# Mutating a minibinder against a DUF3168 domain

The target is a DUF3168 domain-containing protein, and the sequence here may be just one domain of it. Its site combines a patch of β-sheet with an adjoining helix and loop, offering aromatic and aliphatic side chains, acidic groups and exposed backbone.

Target sequence: MSVALHEQMPPNAIVMMLAHLAPLGPCEMERNPDDPLPFRQVNMIDGTYDANLFYCTAVLSIHTFGATITEAQREGAKTDQRIMLLGSQIVDVPMPDGTVANIDYLDFQQLSTLREYKADNAFRLKAICELGLSFI

Starting binder, 81 residues: SSYSVESRLVAIADGRAIFRHTLRLQLDSGEVKRFSGIYVSLEETLEVVDVKVLAMKDDRVKVVLRLADGREIHLNMREIR

The two are predicted to dock like this:
């Protein structure tokens, strides 16, 4: 039986980032075509977890959608600035379960960059960051 | 008050080395507080040569670790005991 858990269910890192970005507007794990713009989407693209050493890491992609290229770029800058706060300050993220989360470090691997997106009338930016978290 | 940091390699996973850093802070009263945080490195060695405390809030501290190779790492640490 596996004793190491990978992000097969909503991990604290995704939930924390959703909660942290929520003040900027709608932010979810999935975007539907009818969702209003601007919009943000957070996905886990890699992660580790070790209950014996009490740490985890998560690599997240954060997508910012706008109705125009100008709106997407402007909203993406807000996304990047707010993500940077997690690394630059001691930020207490209130979690839905009533706990408070903090990260140990942020590695901002890619600032929000325009990506081709043909699914509807929206423009998409993609950012990539790594979070390290200890929990003891 | 005085402080020092110790860094330990605690794991290697997927080509990355996980270091746990412990800050020891000795207050003028003689009380000692300890803080812990992790940092993941691509290198199996991470030599810390200096530490600077930038901020403290409740049971957390933000530090800058200066490495022998000139890099600086910003780290949030949590009080332990």
């Amino acid at each position: 039986m596996s004793v190491a858990l990978h992000e097969q269910m909503p991990p604290n890192a995704i939930v924390m980032m959703l909660a942290h970005l929520a003040p900027l507007g709608p932010c979810e794990m999935e975007r539907n075509p009818d969702d209003p713009l601007p919009f943000r989407q957070v996905n886990m693209i890699d992660g580790t977890y070790d209950a014996n050493l009490f740490y985890c890491t998560a690599v997240l992609s954060i997508h910012t959608f706008g109705a125009t290229i100008t709106e997407a770029q402007r909203e993406g800058a807000k996304t990047d600035q707010r993500i940077m706060l997690l690394g630059s300050q001691i930020v207490d993220v209130p979690m839905p379960d009533g706990t408070v989360a903090n990260i140990d470090y942020l590695d901002f691997q890619q600032l929000s960059t325009l990506r081709e997106y043909k699914a509807d009338n929206a423009f998409r930016l993609k950012a990539i960051c790594e979070l390290g978290l200890s929990f003891i | 008050s005085s402080y020092s940091v110790e860094s330990r390699l605690v794991a290697i996973a997927d080509g990355r080395a996980i270091f746990r850093h412990t800050l020891r802070l000795q207050l003028d009263s003689g009380e000692v507080k300890r803080f812990s945080g992790i940092y993941v490195s691509l290198e199996e060695t991470l030599e810390v040569v200096d530490v600077k405390v930038l901020a403290m809030k409740d049971d957390r501290v933000k530090v800058v670790l200066r490495l022998a190779d000139g890099r600086e790492i910003h780290l949030n640490m949590r009080e332990i005991r």

The binder meets this site mainly through its own β-strands. Each mutant is made from the incumbent, the best design so far, and compared with it. Every structure and binding effect described here is a computational prediction, with nothing measured.

## Gly37Arg

The predicted binding verdict on Gly37Arg is much worse. Gly37, in binder strand 3, only grazes target Asp104, and with arginine there the complex cannot be placed reliably. A nearby acid might seem to invite arginine, but there is probably no room for it.

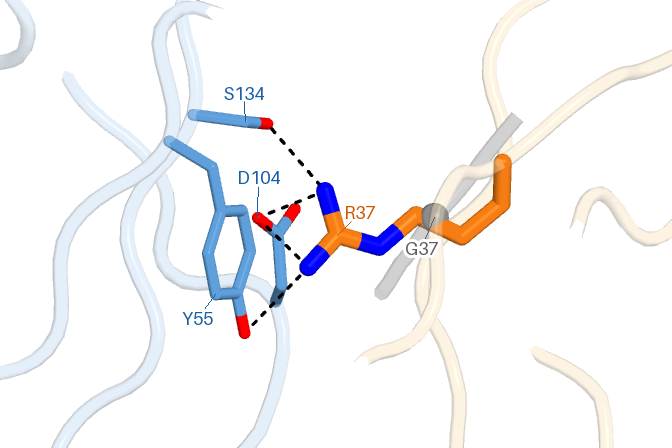
Gly37Arg near target Tyr55, Asp104 and Ser134, with the old side chain gray, the new one orange and target residues blue. The close-ups each come from a single predicted structure, whose polar contacts are dashed; the discussion ignores those that don't recur across predictions.

## Tyr39Phe

As far as predicted binding goes, Tyr39Phe is neutral. Either ring at this strand 3 position rests against target Tyr105, so the binder's hydroxyl seems dispensable in this pose. The incumbent stays.

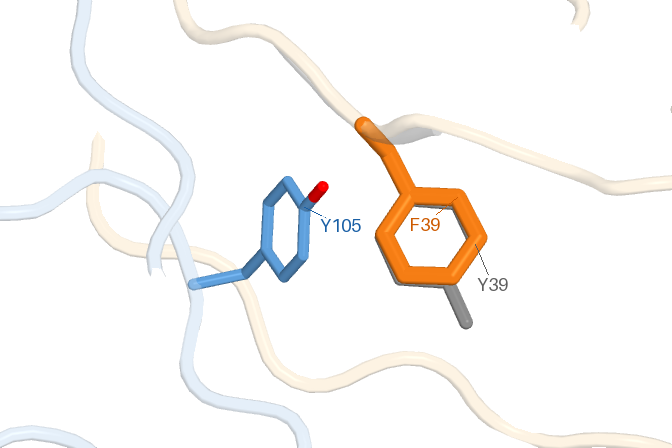
Tyr39Phe beside target Tyr105.

## Val10Lys + Tyr39Leu + Arg78Asn

Against the incumbent, this triple mutant is predicted to bind far more weakly. In the binder, Val10 brushes target Leu53, Tyr39 lies against target Tyr105, and Arg78 hydrogen-bonds to the backbone of target Ser134. The mutant has no dependable pose, so I cannot say which change is responsible.

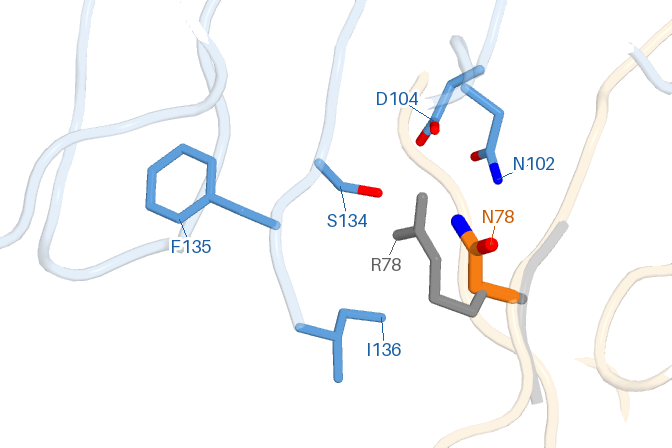
Arg78Asn with target Asn102, Asp104, Ser134, Phe135 and Ile136.

## Arg16Asn + Val40Met

Computed binding holds steady with Arg16Asn + Val40Met. Shortening Arg16 in binder strand 2 removes its salt bridge to target Glu130. Met40, in strand 3, keeps valine's contact with target Thr57, reaches Glu130, and trades packing against Tyr105 for a backbone hydrogen bond. Binder Asp14 also comes close to the like-charged target Asp46. Gains and losses may cancel, and neither mutation is kept.

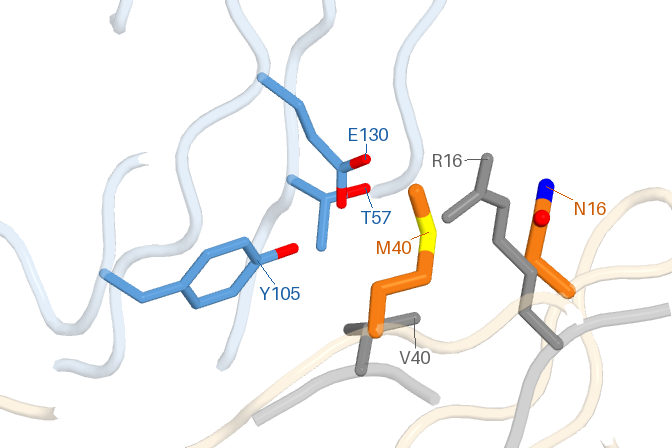
Val40Met and Arg16Asn with target Thr57, Tyr105 and Glu130.

## Ile38Leu

For predicted binding, Ile38Leu is detrimental. Ile38, in binder strand 3, sits against target Tyr55, Asp104 and Ser134, with a backbone hydrogen bond to Asp104. Leucine leaves the pose uncertain. The two are isomers, so shape is the likely issue, and isoleucine's β-branching also suits a strand better.

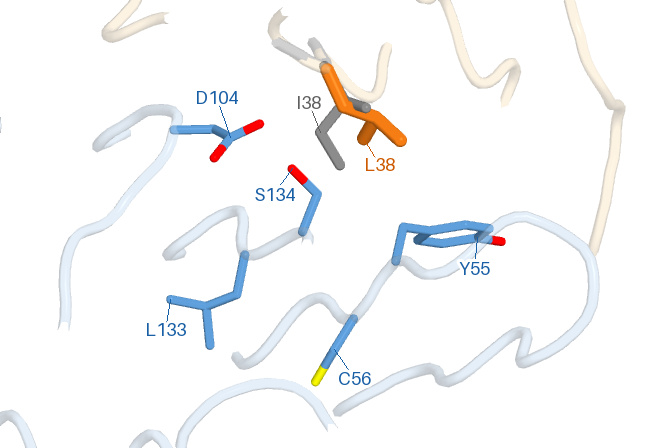
Ile38Leu among target Tyr55, Cys56, Asp104, Leu133 and Ser134.

## Val40Thr

The Val40Thr mutant and the incumbent are predicted to bind about equally. Threonine gives up valine's packing against target Thr57, stays against Tyr105, and hydrogen-bonds to Tyr105 and Glu130. Those bonds may only repay the cost of taking a hydroxyl out of water. Valine stays.

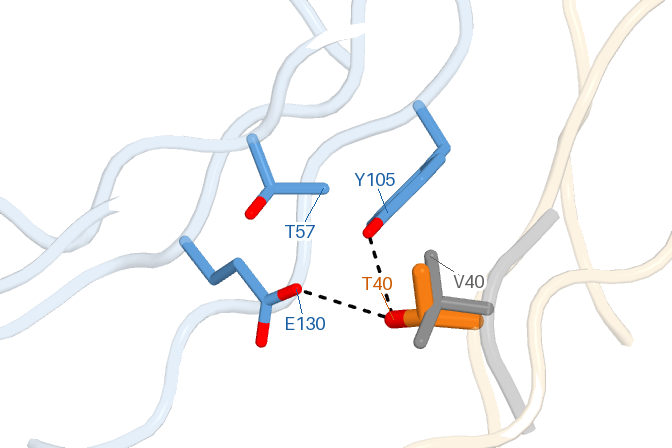
Val40Thr with target Thr57, Tyr105 and Glu130.

## Gln26Glu + Lys62Ala

The modelled verdict on Gln26Glu + Lys62Ala is no real change. Binder position 26 has no lasting target contact either way. Lys62, in strand 5, hydrogen-bonds to the backbone of target Gly87 and lies along Ser88, Gln89 and Ile90, whereas alanine touches only Gln89.

The pose shifts, bringing binder Leu54 against target Ser88 and binder Ile73 against target Asp107, while binder Ile38 loses its Tyr55 contact and its bond to Asp104. The new arrangement apparently compensates, but the pair is not kept.

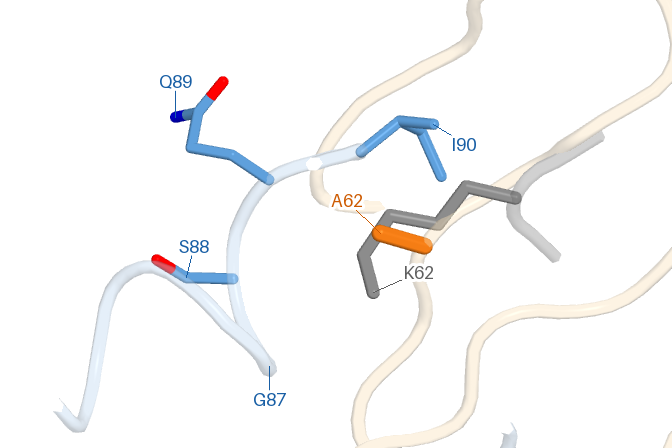
Lys62Ala beside target Gly87, Ser88, Gln89 and Ile90.

## Arg60Tyr + Leu75Lys

In terms of expected binding, Arg60Tyr + Leu75Lys is severely detrimental. Arg60, in binder strand 5, lies against target Ile90, pairs with Asp92 and hydrogen-bonds to Asn102. Leu75, in strand 6, contacts target Asp104. No convincing complex emerges, and either the lost arginine or the new charge could be the cause.

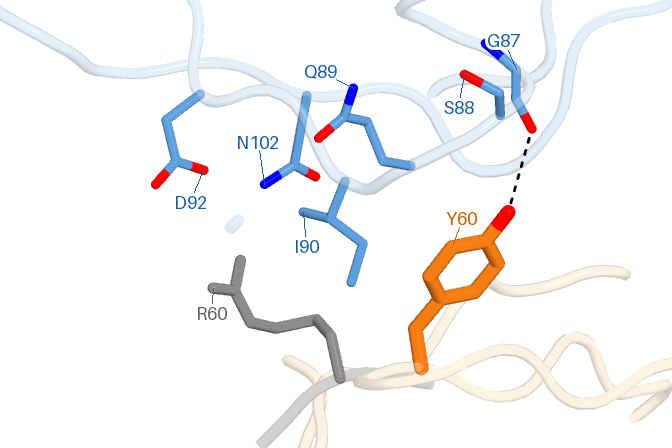
Arg60Tyr with target Gly87 to Ile90, Asp92 and Asn102.

## Tyr39Phe + Lys57Arg

Set beside the incumbent, this mutant is predicted to bind much the same. Binder Phe39 again rests on target Tyr105. Arg57, in strand 4, keeps lysine's contact with target Ile90 and its salt bridge to Asp92, and adds a hydrogen bond to the Ile90 backbone. Binder Arg60, however, loses its own bridge to Asp92, as though the arginines compete. Neither mutation is kept.

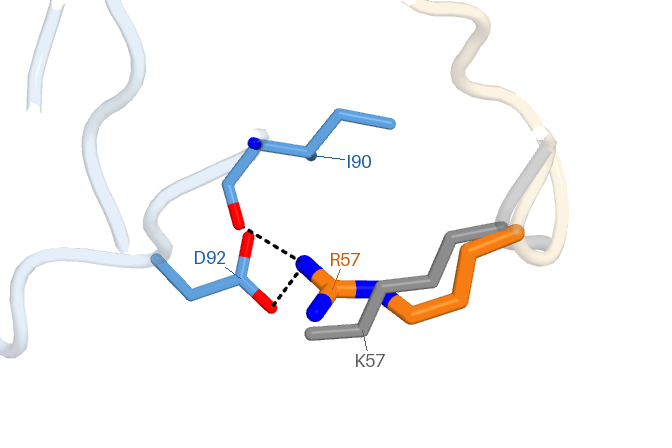
Lys57Arg with target Ile90 and Asp92.

## Val40Leu + Asn76Glu

Predicted binding worsens sharply with Val40Leu + Asn76Glu, and the model settles on no trustworthy pose. Binder Val40 had contacted target Thr57 and Tyr105. Asn76, in binder strand 6, had hydrogen-bonded to the backbone of target Ile103 and paired main chain to main chain with Asp104. Glutamate cannot donate a side-chain hydrogen bond and brings negative charge near Asp104, a plausible problem, though the leucine may also matter.

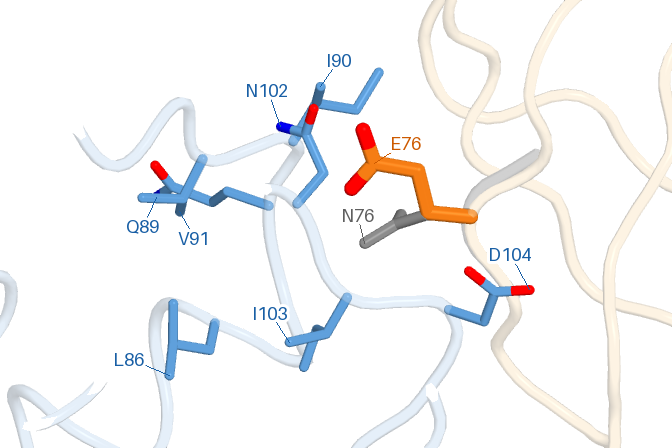
Asn76Glu, with the mutant overlaid on the incumbent's pose, near target Gln89, Ile90, Asn102, Ile103 and Asp104.

## Leu42Arg

As far as computed binding goes, Leu42Arg is beneficial. Leu42, in a binder loop, has no persistent target contact, while arginine reaches target Asp107 and forms a salt bridge. This looks like a favorable charge pair added without sacrificing a contact. The mutant becomes the incumbent.

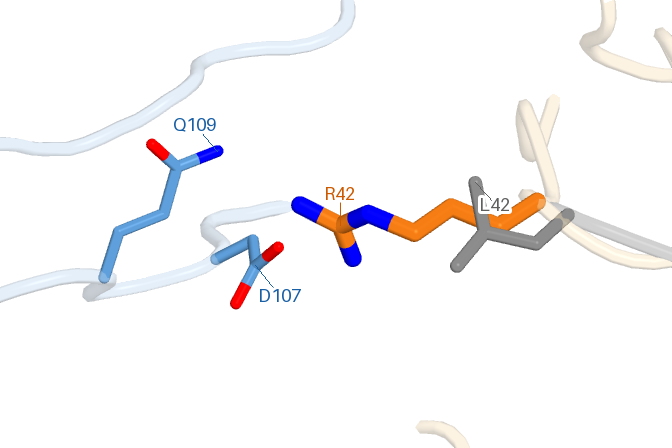
Leu42Arg near target Asp107 and Gln109.

## Lys62Ala + His74Phe

This mutant is predicted to bind more tightly than the incumbent. His74, in binder strand 6, only skims the target, but phenylalanine nestles against target Met84, Gly87, Ser88 and Leu106, and its backbone hydrogen-bonds to that of Leu106. A nonpolar ring suits this largely nonpolar spot between helix and sheet.

Binder Ala62 again keeps only target Gln89, the pose shifts with the same losses at binder Ile38, and binder Arg42 gains a bridge to target Glu130. The earlier Lys62Ala mutant was neutral, which hints at Phe74, but the phenylalanine is never tested alone. Both mutations are carried forward.

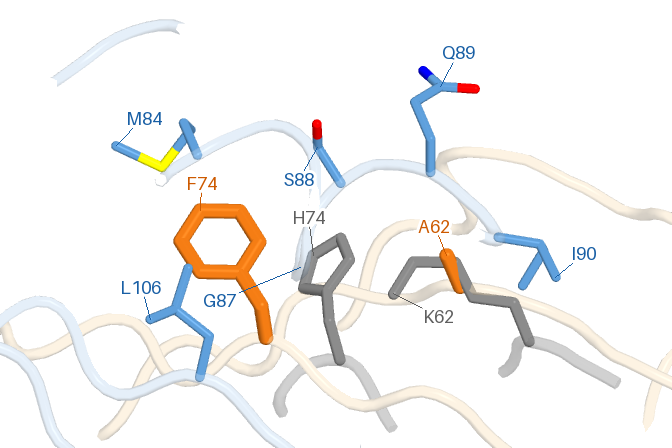
His74Phe and Lys62Ala with target Met84, Gly87 to Ile90 and Leu106.

## Ala13Lys + Ile18Thr + Val40Thr

The predicted verdict on this trio is improved binding. In binder strand 1, Ala13 makes only glancing contact, while lysine reaches the backbone of target Tyr49 with a hydrogen bond. In strand 2, Thr18 exchanges isoleucine's packing against target Leu53 and Tyr55 for a hydrogen bond to Tyr55. Binder Thr40 loosens valine's hold on target Tyr55, Thr57 and Tyr105. The new polar contacts may outweigh the lost packing, but the contributions cannot be separated. All three pass into the incumbent.

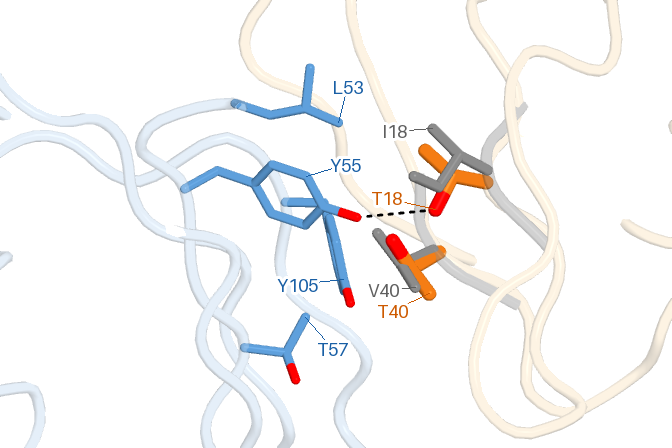
Val40Thr and Ile18Thr with target Leu53, Tyr55, Thr57 and Tyr105.

## Tyr39Met + Ala62Asn

For modelled binding, Tyr39Met + Ala62Asn is neutral. Binder Met39 still lies against target Tyr105, so that contact does not need a ring. Binder Asn62 keeps alanine's contacts with target Gln89 and Ile90 and adds hydrogen bonds to the Gly87 and Gln89 backbone. Other contacts come and go, including that of binder Lys57 with target Ile90, which is lost. The incumbent stays.

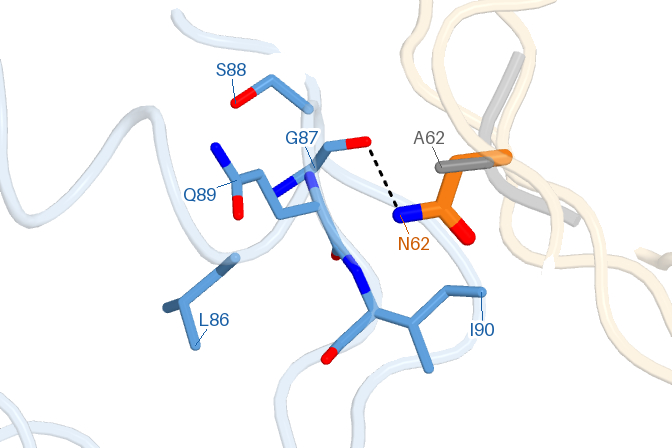
Ala62Asn beside target Leu86 to Ile90.

## Thr40Val + Lys57Arg

Compared with the incumbent, this mutant is expected to bind more tightly. Restoring binder Val40 recovers packing against target Thr57 and Tyr105. Binder Lys57 by now only touches target Ile90, and arginine adds a hydrogen bond to its backbone and a salt bridge to Asp92. Binder Tyr39 also gains a hydrogen bond to target Asp107.

Both exchanges appeared in neutral comparisons earlier, so the shifted pose may matter, and neither can claim the gain alone. Both are kept.

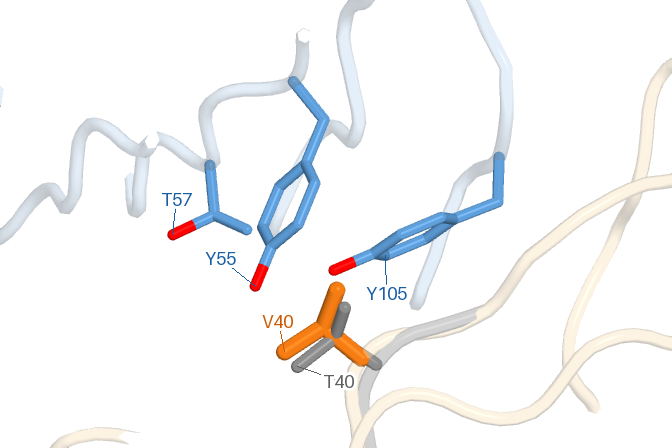
Thr40Val with target Tyr55, Thr57 and Tyr105.

## Arg60Ile

Predicted binding is far worse with Arg60Ile. Isoleucine still touches target Ile90 and Asn102 but cannot make arginine's hydrogen bond to Asn102. Binder Val40, Leu54 and Ala55 also lose contacts, although others form. Binder Arg60 has no bridge to target Asp92 in this incumbent, so I infer that its reach, hydrogen bonding or general positive charge matters. That also fits the Arg60Tyr mutant. Arginine stays.

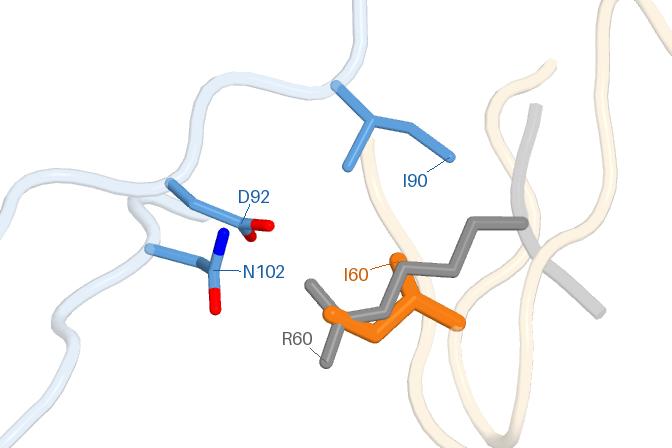
Arg60Ile with target Ile90, Asp92 and Asn102.

## Ile38Met + Ala62Leu

As far as predicted binding goes, Ile38Met + Ala62Leu is detrimental. Binder Ile38 now has little contact, whereas methionine lies against target Leu53 and Tyr55 and makes backbone hydrogen bonds to Tyr55 and Asp104. Binder Leu62 adds target Ile90 to alanine's Gln89 contact.

Despite these gains, binder Val40, Leu54 and Ala55 come away from target Tyr105, Ser88 and Gln89, respectively. The new side chains may unsettle the overall fit, but the contacts do not fully explain the result. The pair is dropped.

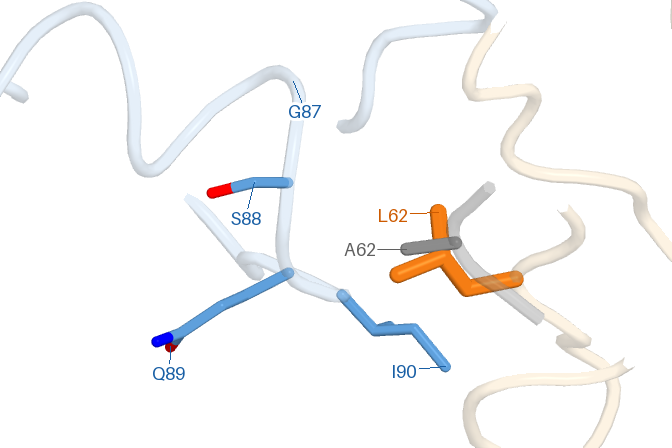
Ala62Leu beside target Gly87 to Ile90.

## The resulting design

The best design carries Ala13Lys + Ile18Thr + Leu42Arg + Lys57Arg + Lys62Ala + His74Phe, with position 40 back at valine. Its interface is modelled with confidence, and it is predicted to bind far better than the starting binder.

Final binder: SSYSVESRLVAIKDGRATFRHTLRLQLDSGEVKRFSGIYVSREETLEVVDVKVLAMRDDRVAVVLRLADGREIFLNMREIR

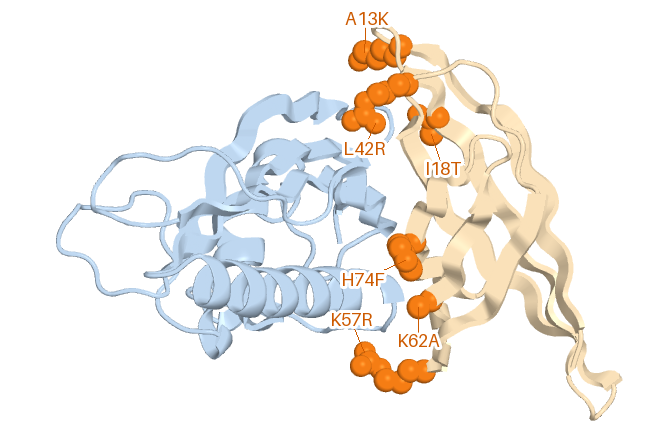
The final complex, with the target pale blue, the binder pale orange and side chains that differ from the start shown as orange spheres.

## What this target wants from a binder

The predictions favor a binder strand that pairs with the target's backbone, here through Phe74 to target Leu106 and Asn76 to target Asp104. Position 74 offers a nonpolar ring to target Met84 and Leu106, and position 76 a neutral amide to the backbone around target Gly87 and Gln89. Binder Tyr39, Val40 and Leu75 cover target Tyr105, while binder Thr18 hydrogen-bonds to target Tyr55.

Around this center, the models favor long, positive side chains facing the target's acids: binder Arg16 and Arg42 at Glu130, Arg57 at Asp92, and Arg71 at Asp107. Arginine at binder position 60, against target Ile90 and Asn102, has particularly clear support.

Binder positions 39, 40 and 62 tolerate some variation. The predictions argue against arginine at 37, leucine at 38 and replacing Arg60 with a hydrophobic residue. Less certainly, since they were tried only in combination, they disfavor lysine at 75, glutamate at 76, and methionine at 38 together with leucine at 62.